# Mutating an antibody Fv against a STAS domain-containing protein

The target was a STAS domain-containing protein: MKIEKTLEGKTLTVKLDGRLDTNTTPKVEEELKEILPGVEDLVLDFGDLKYISSAGLRLILSTQKTMNQQGSLVIRNVNDMVMEIFETTGFDDVLTIE

Starting Fv, numbered sequentially along each chain: VH: EVQLLESGGGLVQPGGSLRLSCAASGFTFSSFDMSWVRQAPGKGLEWVSSIRVKNGSTYYADSVKGRFTISRDNSKNTLYLQMNSLRAEDTAVYYCARINNNIFDEENPESVWGQGTTVTVSS VL: QAVLTQPASLSASPGASASLTCTLRSGINVRFYLIYWYQQKPGSPPQYLLRYFDDSAKQQGSGVPSRFSGSKDASANAGILLISGLQSEDEADYYCMIVHRKLIVFGGGTKLTVL

All structures and binding outcomes here were predicted by a model, with nothing measured at the bench.

## Round 1: light-chain Phe53Thr

With light-chain Phe53Thr, the predicted interface was far worse than that of the starting design, which remained the incumbent. The phenyl ring had rested against target Ile85 and Thr89, and with threonine the model could not place the Fv reliably. A small polar side chain probably could not cover that largely nonpolar patch.

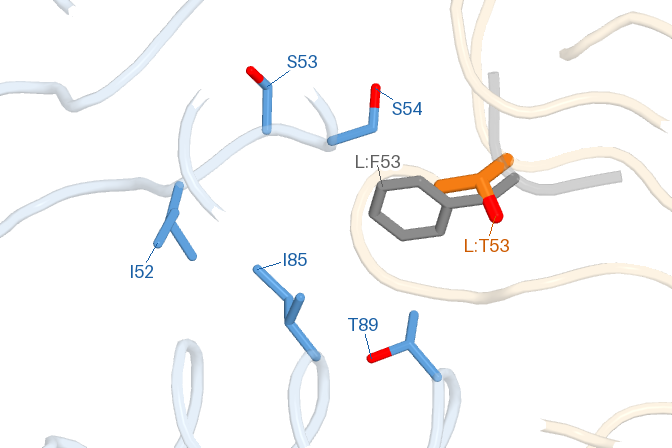
Light-chain Phe53Thr near target Ser54, Ile85 and Thr89, with the old side chain gray, the new one orange and target residues blue. Each close-up shows one of several predicted models, with close polar atoms joined by dashes; some don't hold up in repeat predictions, and the text doesn't count them.

## Round 2: heavy-chain Asp33Asn

Heavy-chain Asp33Asn brought a gain in predicted affinity and became the incumbent. The CDR-H1 aspartate had sat near another negative charge, target Asp93. Asparagine, similar in shape but neutral, hydrogen-bonded to that residue, probably relieving a repulsion.

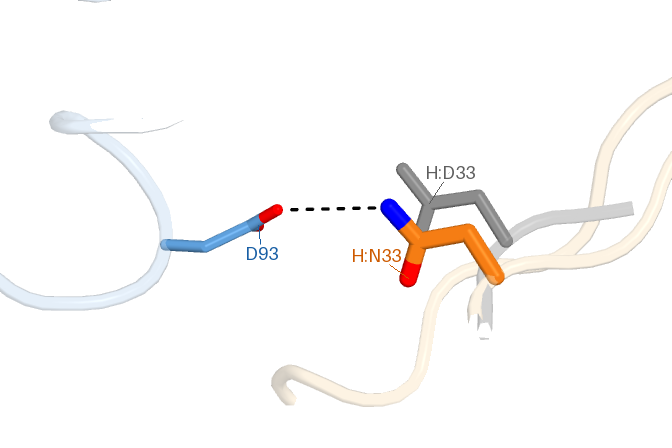
Heavy-chain Asp33Asn beside target Asp93.

## Round 3: light-chain Asp54Glu

For light-chain Asp54Glu, the model expected binding to hold, and the incumbent stayed. Both acids hydrogen-bonded to the backbone and side chain of target Ser54, so CDR-L2 apparently accommodated the extra methylene without profiting from it.

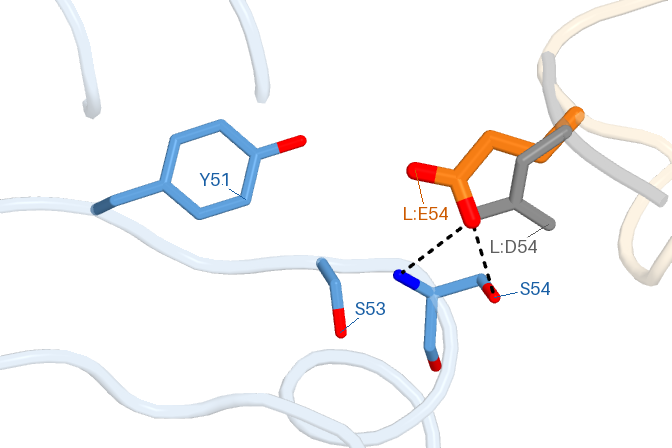
Light-chain Asp54Glu near target Tyr51, Ser53 and Ser54.

## Round 4: heavy-chain Asn101Val

Heavy-chain Asn101Val gave a modelled interface about equal to the incumbent's and was not kept. Valine lost the hydrogen bond to the backbone of target Glu87 but retained the backbone-to-backbone bond with target Gly90, suggesting that the amide was dispensable.

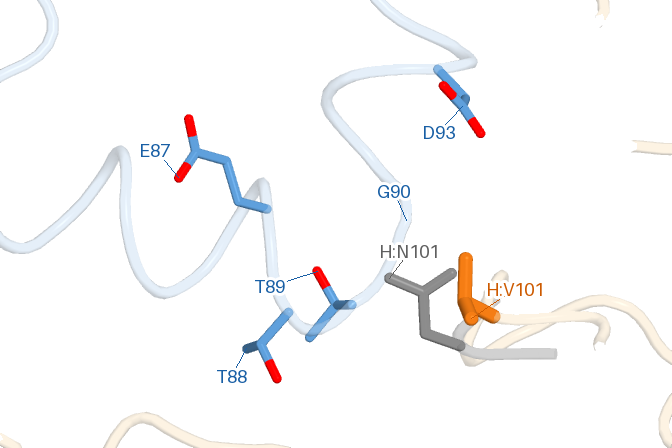
Heavy-chain Asn101Val near target Glu87 and Gly90.

## Round 5: heavy-chain Ile103Trp

Heavy-chain Ile103Trp lowered predicted affinity and was dropped. Tryptophan kept isoleucine's contacts with target Thr89 and Phe91 and also reached target Leu57 and Arg58. However, heavy-chain Phe104 lost contact with target Ser54, and light-chain Tyr33 with target Glu84, so the bulky indole may have disturbed the surrounding fit.

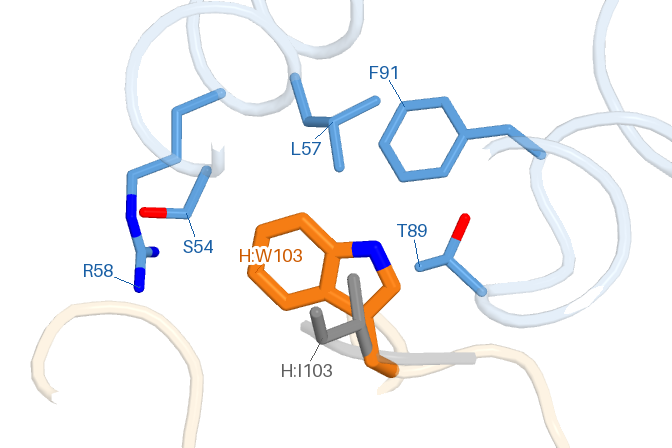
Heavy-chain Ile103Trp among target Leu57, Arg58, Thr89 and Phe91.

## Round 6: heavy-chain Asn33Asp + Asn101Leu

For heavy-chain Asn33Asp + Asn101Leu, binding was expected to fall, and both asparagines stayed. The Fv docked differently, and neither position made steady contact, losing the hydrogen bonds to target Asp93, Glu87 and Gly90. Restoring the negative charge was a plausible cause, though leucine could also have contributed.

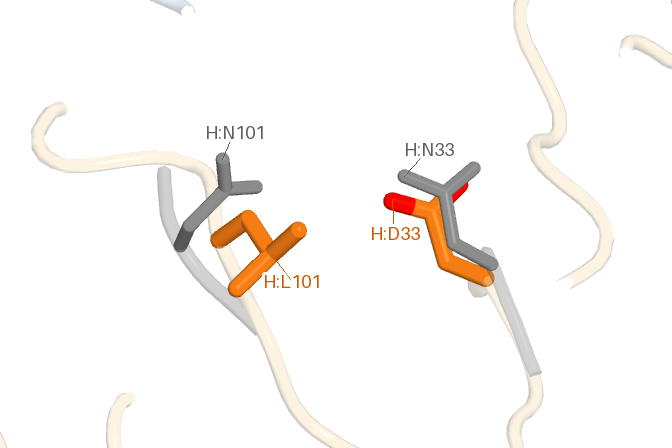
Heavy-chain Asn33Asp + Asn101Leu, with the old binder overlaid on the new pose and no target residue near enough to draw.

## Round 7: light-chain Phe53Val + Lys102Tyr

Light-chain Phe53Val + Lys102Tyr made the predicted interface far worse than the incumbent's and was discarded. Valine only grazed target Thr89, whereas the ring had covered target Ser54, Ile85 and Thr89. Tyrosine kept lysine's contact with target Glu87 and added packing and a hydrogen bond with target Asp92. Round 1 made the missing phenylalanine the likelier cause, but tyrosine was never tested alone.

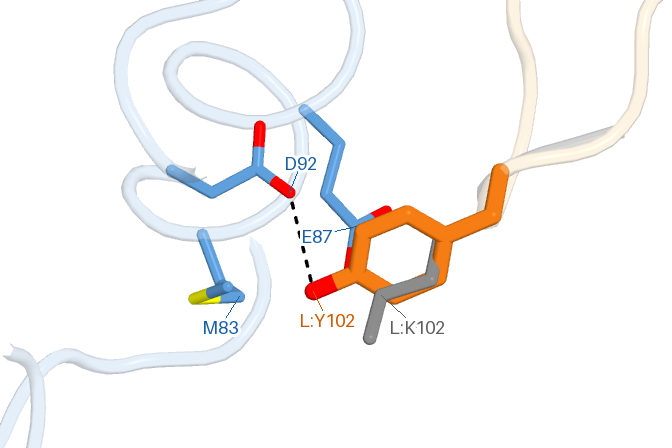
Light-chain Lys102Tyr near target Glu87 and Asp92.

## Round 8: light-chain Phe32Ala

Light-chain Phe32Ala raised predicted affinity and was carried forward. The CDR-L1 ring had touched target Tyr51, Met81 and Ile85. Alanine kept only the methionine contact, where light-chain Asn29 joined it. Several heavy-chain hydrogen bonds also disappeared, including the one from Asn33 to target Asp93, so the contacts did not readily explain the gain.

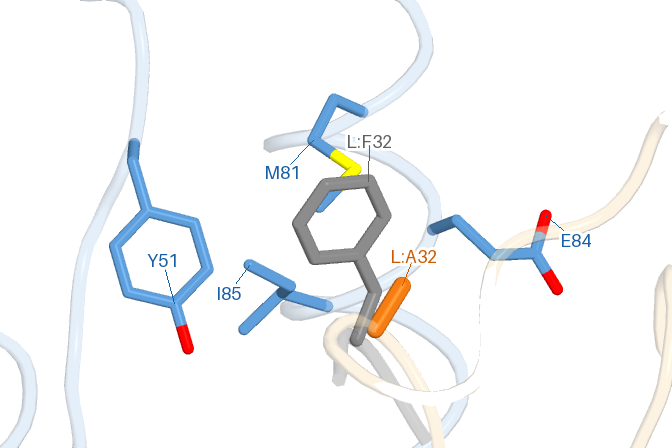
Light-chain Phe32Ala near target Tyr51, Met81 and Ile85.

## Round 9: light-chain Val99Asn + His100Met

With light-chain Val99Asn + His100Met, the model expected similar binding, and neither was kept. Valine had skimmed target Thr88, and histidine had no steady contact. Asparagine brushed target Glu84, Glu87 and Thr88, and methionine only the first of these, leaving both CDR-L3 positions peripheral.

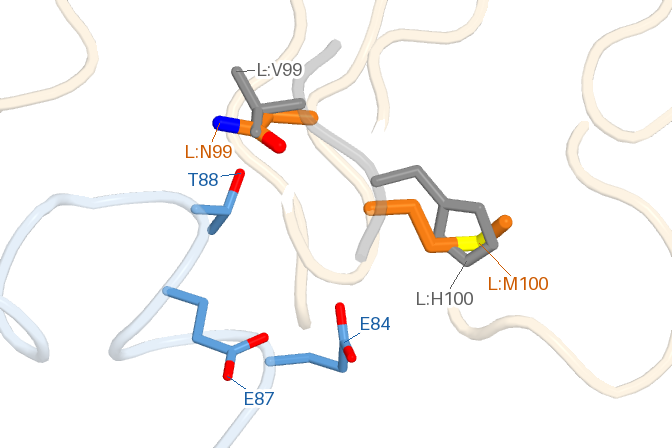
Light-chain Val99Asn + His100Met near target Glu84, Glu87 and Thr88.

## Round 10: light-chain Ala32Pro

Light-chain Ala32Pro gave a worse modelled interface than the incumbent's, so alanine stayed. Proline touched target Glu84 and Ile85 as well as Met81, so lost packing at this position was not the explanation. Its constrained backbone may have suited CDR-L1 poorly.

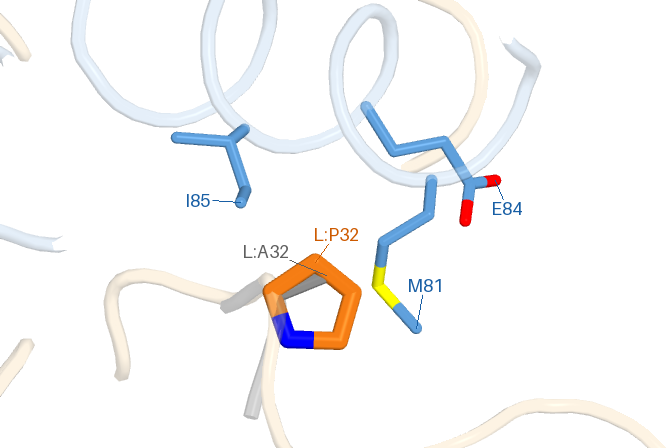
Light-chain Ala32Pro against target Met81, Glu84 and Ile85.

## Round 11: light-chain Ala57Gln

Light-chain Ala57Gln cost predicted affinity and was set aside. Alanine had scarcely reached target Ser54, whereas glutamine packed against it and light-chain Ser56 gained a hydrogen bond to it. These added contacts left the loss unexplained.

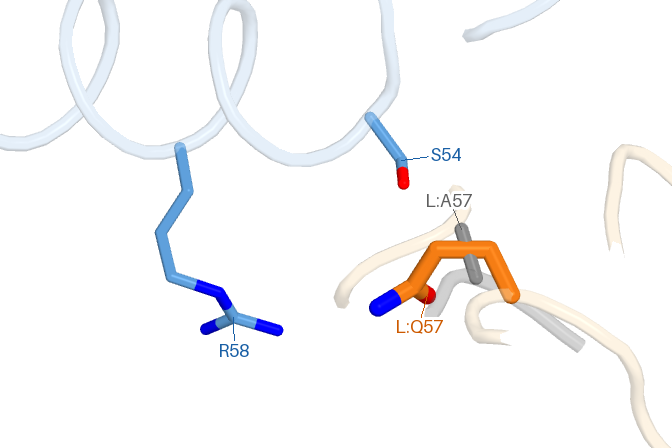
Light-chain Ala57Gln near target Ser54 and Arg58.

## Round 12: heavy-chain Ser111Asn + light-chain Ala32Phe

For heavy-chain Ser111Asn + light-chain Ala32Phe, the model expected weaker binding, and the incumbent stood. Heavy-chain position 111 made no steady contact either way. Phenylalanine regained target Tyr51 and Ile85, while light-chain Asn29 lost target Met81. This mirrored round 8, pointing to the returning ring as the probable cause.

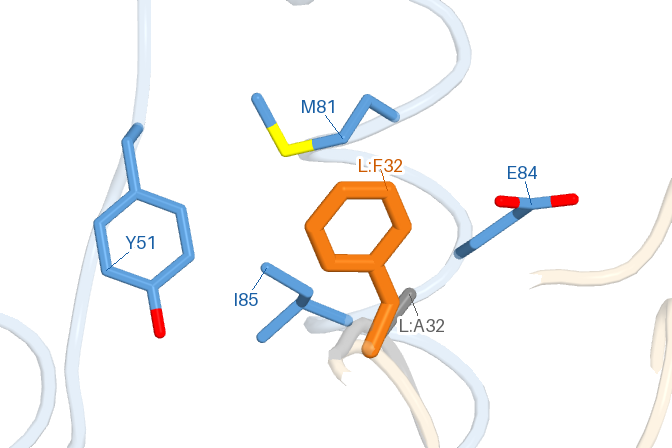
Light-chain Ala32Phe near target Tyr51, Met81 and Ile85.

## Round 13: light-chain Tyr33Ser

Light-chain Tyr33Ser left the predicted interface roughly level with the incumbent's and was not adopted. Tyrosine had lain against target Glu84, while serine only brushed target Thr88. New hydrogen bonds to those two residues, from light-chain His100 and the Val99 backbone respectively, may have compensated.

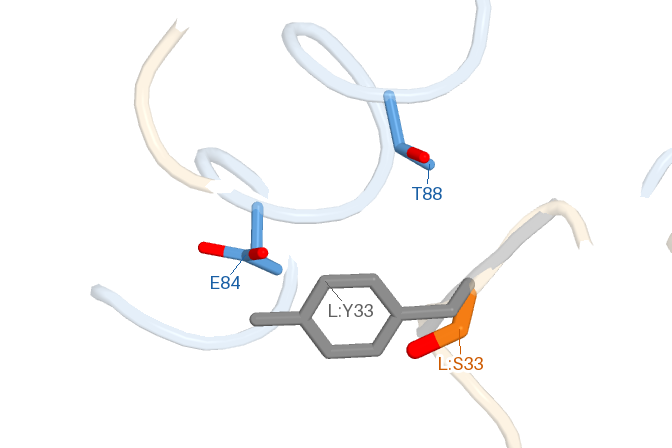
Light-chain Tyr33Ser near target Glu84 and Thr88.

## Round 14: heavy-chain Phe104Pro

Heavy-chain Phe104Pro caused a large loss of predicted affinity and was rejected. The CDR-H3 ring had nestled among target Leu57, Arg58, Leu61 and Phe91, whereas proline offered only a backbone hydrogen bond to the arginine. This mostly hydrophobic site probably needed a large nonpolar side chain, though proline may also have distorted the loop.

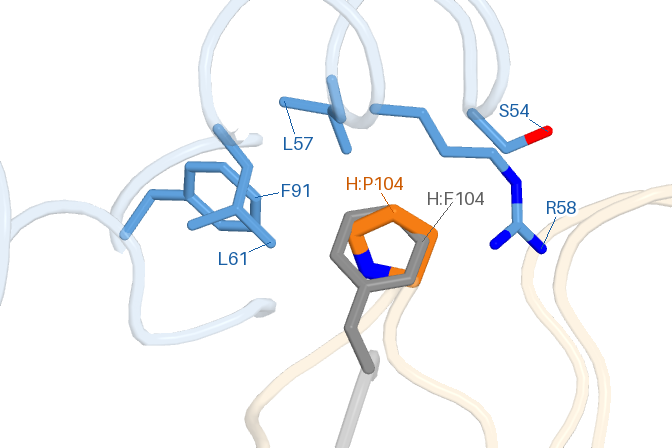
Heavy-chain Phe104Pro among target Leu57, Arg58, Leu61 and Phe91.

## Round 15: light-chain Ala32Gln + Lys102Trp

For light-chain Ala32Gln + Lys102Trp, binding was expected to fall sharply, and the pair was dropped. Glutamine touched target Ile85 in addition to Met81. Tryptophan packed against target Glu87 and Asp92, replacing lysine's salt bridge to the latter with a hydrogen bond. Removing a positive charge beside two acids could have been costly, but neither mutation was isolated.

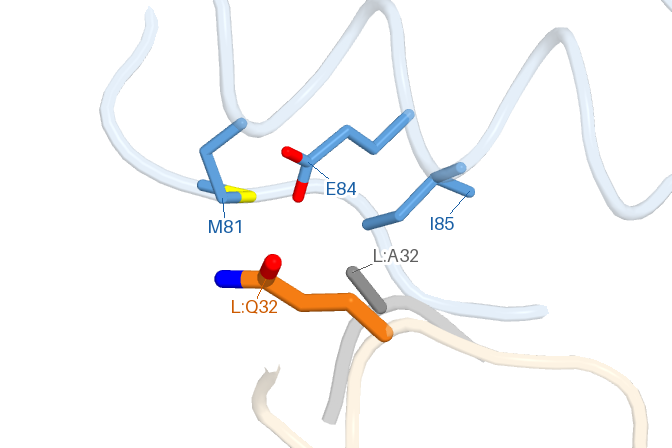
Light-chain Ala32Gln near target Met81, Glu84 and Ile85.

## Round 16: light-chain Ala32Ile

With light-chain Ala32Ile, the modelled interface about matched the incumbent's, so alanine remained. Isoleucine traded target Met81 for Glu84 and Ile85, and the heavy-chain hydrogen bonds lost in round 8 returned as several light-chain contacts disappeared. The preference here was apparently more subtle than smaller being better.

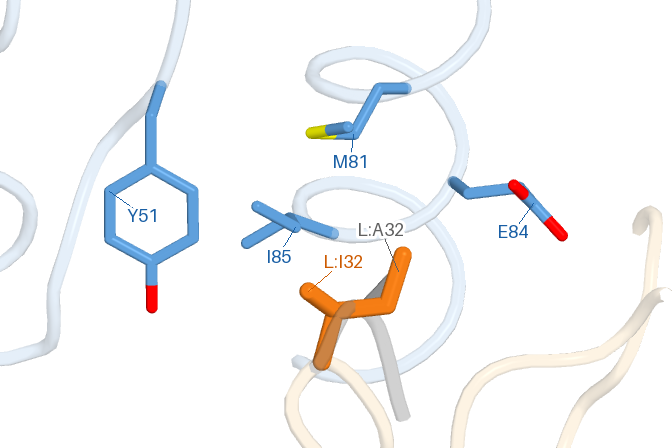
Light-chain Ala32Ile beside target Met81, Glu84 and Ile85.

## Round 17: light-chain Arg31Val

Light-chain Arg31Val left predicted affinity about unchanged and was not retained. Arginine had lightly touched target Tyr51 and Met81, while valine packed against the tyrosine. Neither side chain seemed to offer an advantage.

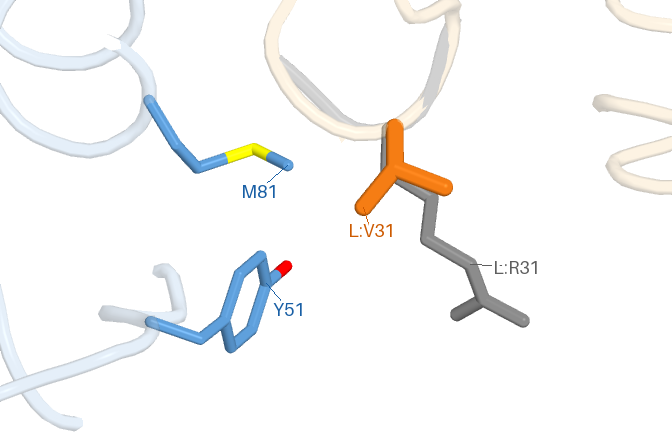
Light-chain Arg31Val near target Tyr51 and Met81.

## Round 18: heavy-chain Lys54Tyr + light-chain Ile28Leu

For heavy-chain Lys54Tyr + light-chain Ile28Leu, the model expected binding to rise, and both entered the incumbent. The CDR-H2 tyrosine kept lysine's packing against target Asp93 but lost its hydrogen bond to the backbone of target Asp92. Light-chain position 28 had no steady contact before or after. The contacts did not account for the gain, and neither mutation could be credited alone.

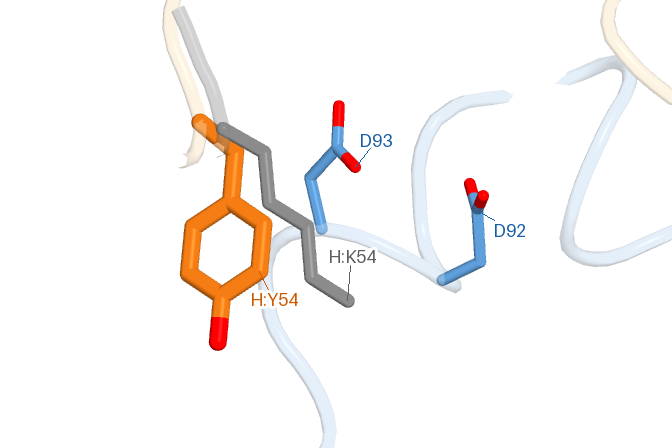
Heavy-chain Lys54Tyr beside target Asp92 and Asp93.

## The final design and what the target wanted

The best design carried heavy-chain Asp33Asn + Lys54Tyr and light-chain Ile28Leu + Phe32Ala. Its predicted binding was far better than the starting design's, with a confidently modelled interface.

Final sequence: VH: EVQLLESGGGLVQPGGSLRLSCAASGFTFSSFNMSWVRQAPGKGLEWVSSIRVYNGSTYYADSVKGRFTISRDNSKNTLYLQMNSLRAEDTAVYYCARINNNIFDEENPESVWGQGTTVTVSS VL: QAVLTQPASLSASPGASASLTCTLRSGLNVRAYLIYWYQQKPGSPPQYLLRYFDDSAKQQGSGVPSRFSGSKDASANAGILLISGLQSEDEADYYCMIVHRKLIVFGGGTKLTVL

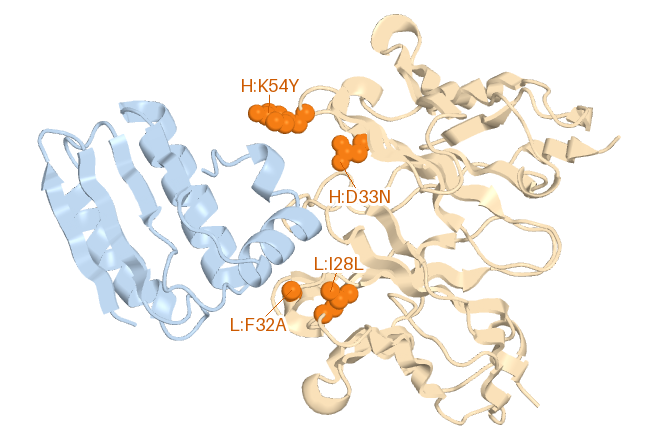
The final complex, with the target pale blue, the binder pale orange and side chains that differ from the start as orange spheres.

The predictions favored two aromatic anchors: light-chain Phe53 against target Ser54, Ile85 and Thr89, and heavy-chain Phe104 against target Leu57, Arg58 and Phe91. Every variant that shrank either fared far worse. At neighboring heavy-chain position 103, isoleucine was preferred to the bulkier tryptophan.

Around target Glu87, Asp92 and Asp93, the favored designs offered positive or neutral polar partners. Heavy-chain Arg52, never varied, formed salt bridges with both aspartates, and light-chain Lys102 with target Asp92. Across the interface, either acid at light-chain position 54 served to hydrogen-bond with target Ser54.

By target Met81 and Ile85, the model preferred alanine or isoleucine at light-chain position 32 over phenylalanine or proline. It also disfavored aspartate at heavy-chain position 33 and glutamine at light-chain position 57. Aromatics at light-chain position 102 remained suspect, though they were only tried in pairs. Keeping the anchors and avoiding like charges were better guides to predicted binding than adding contacts.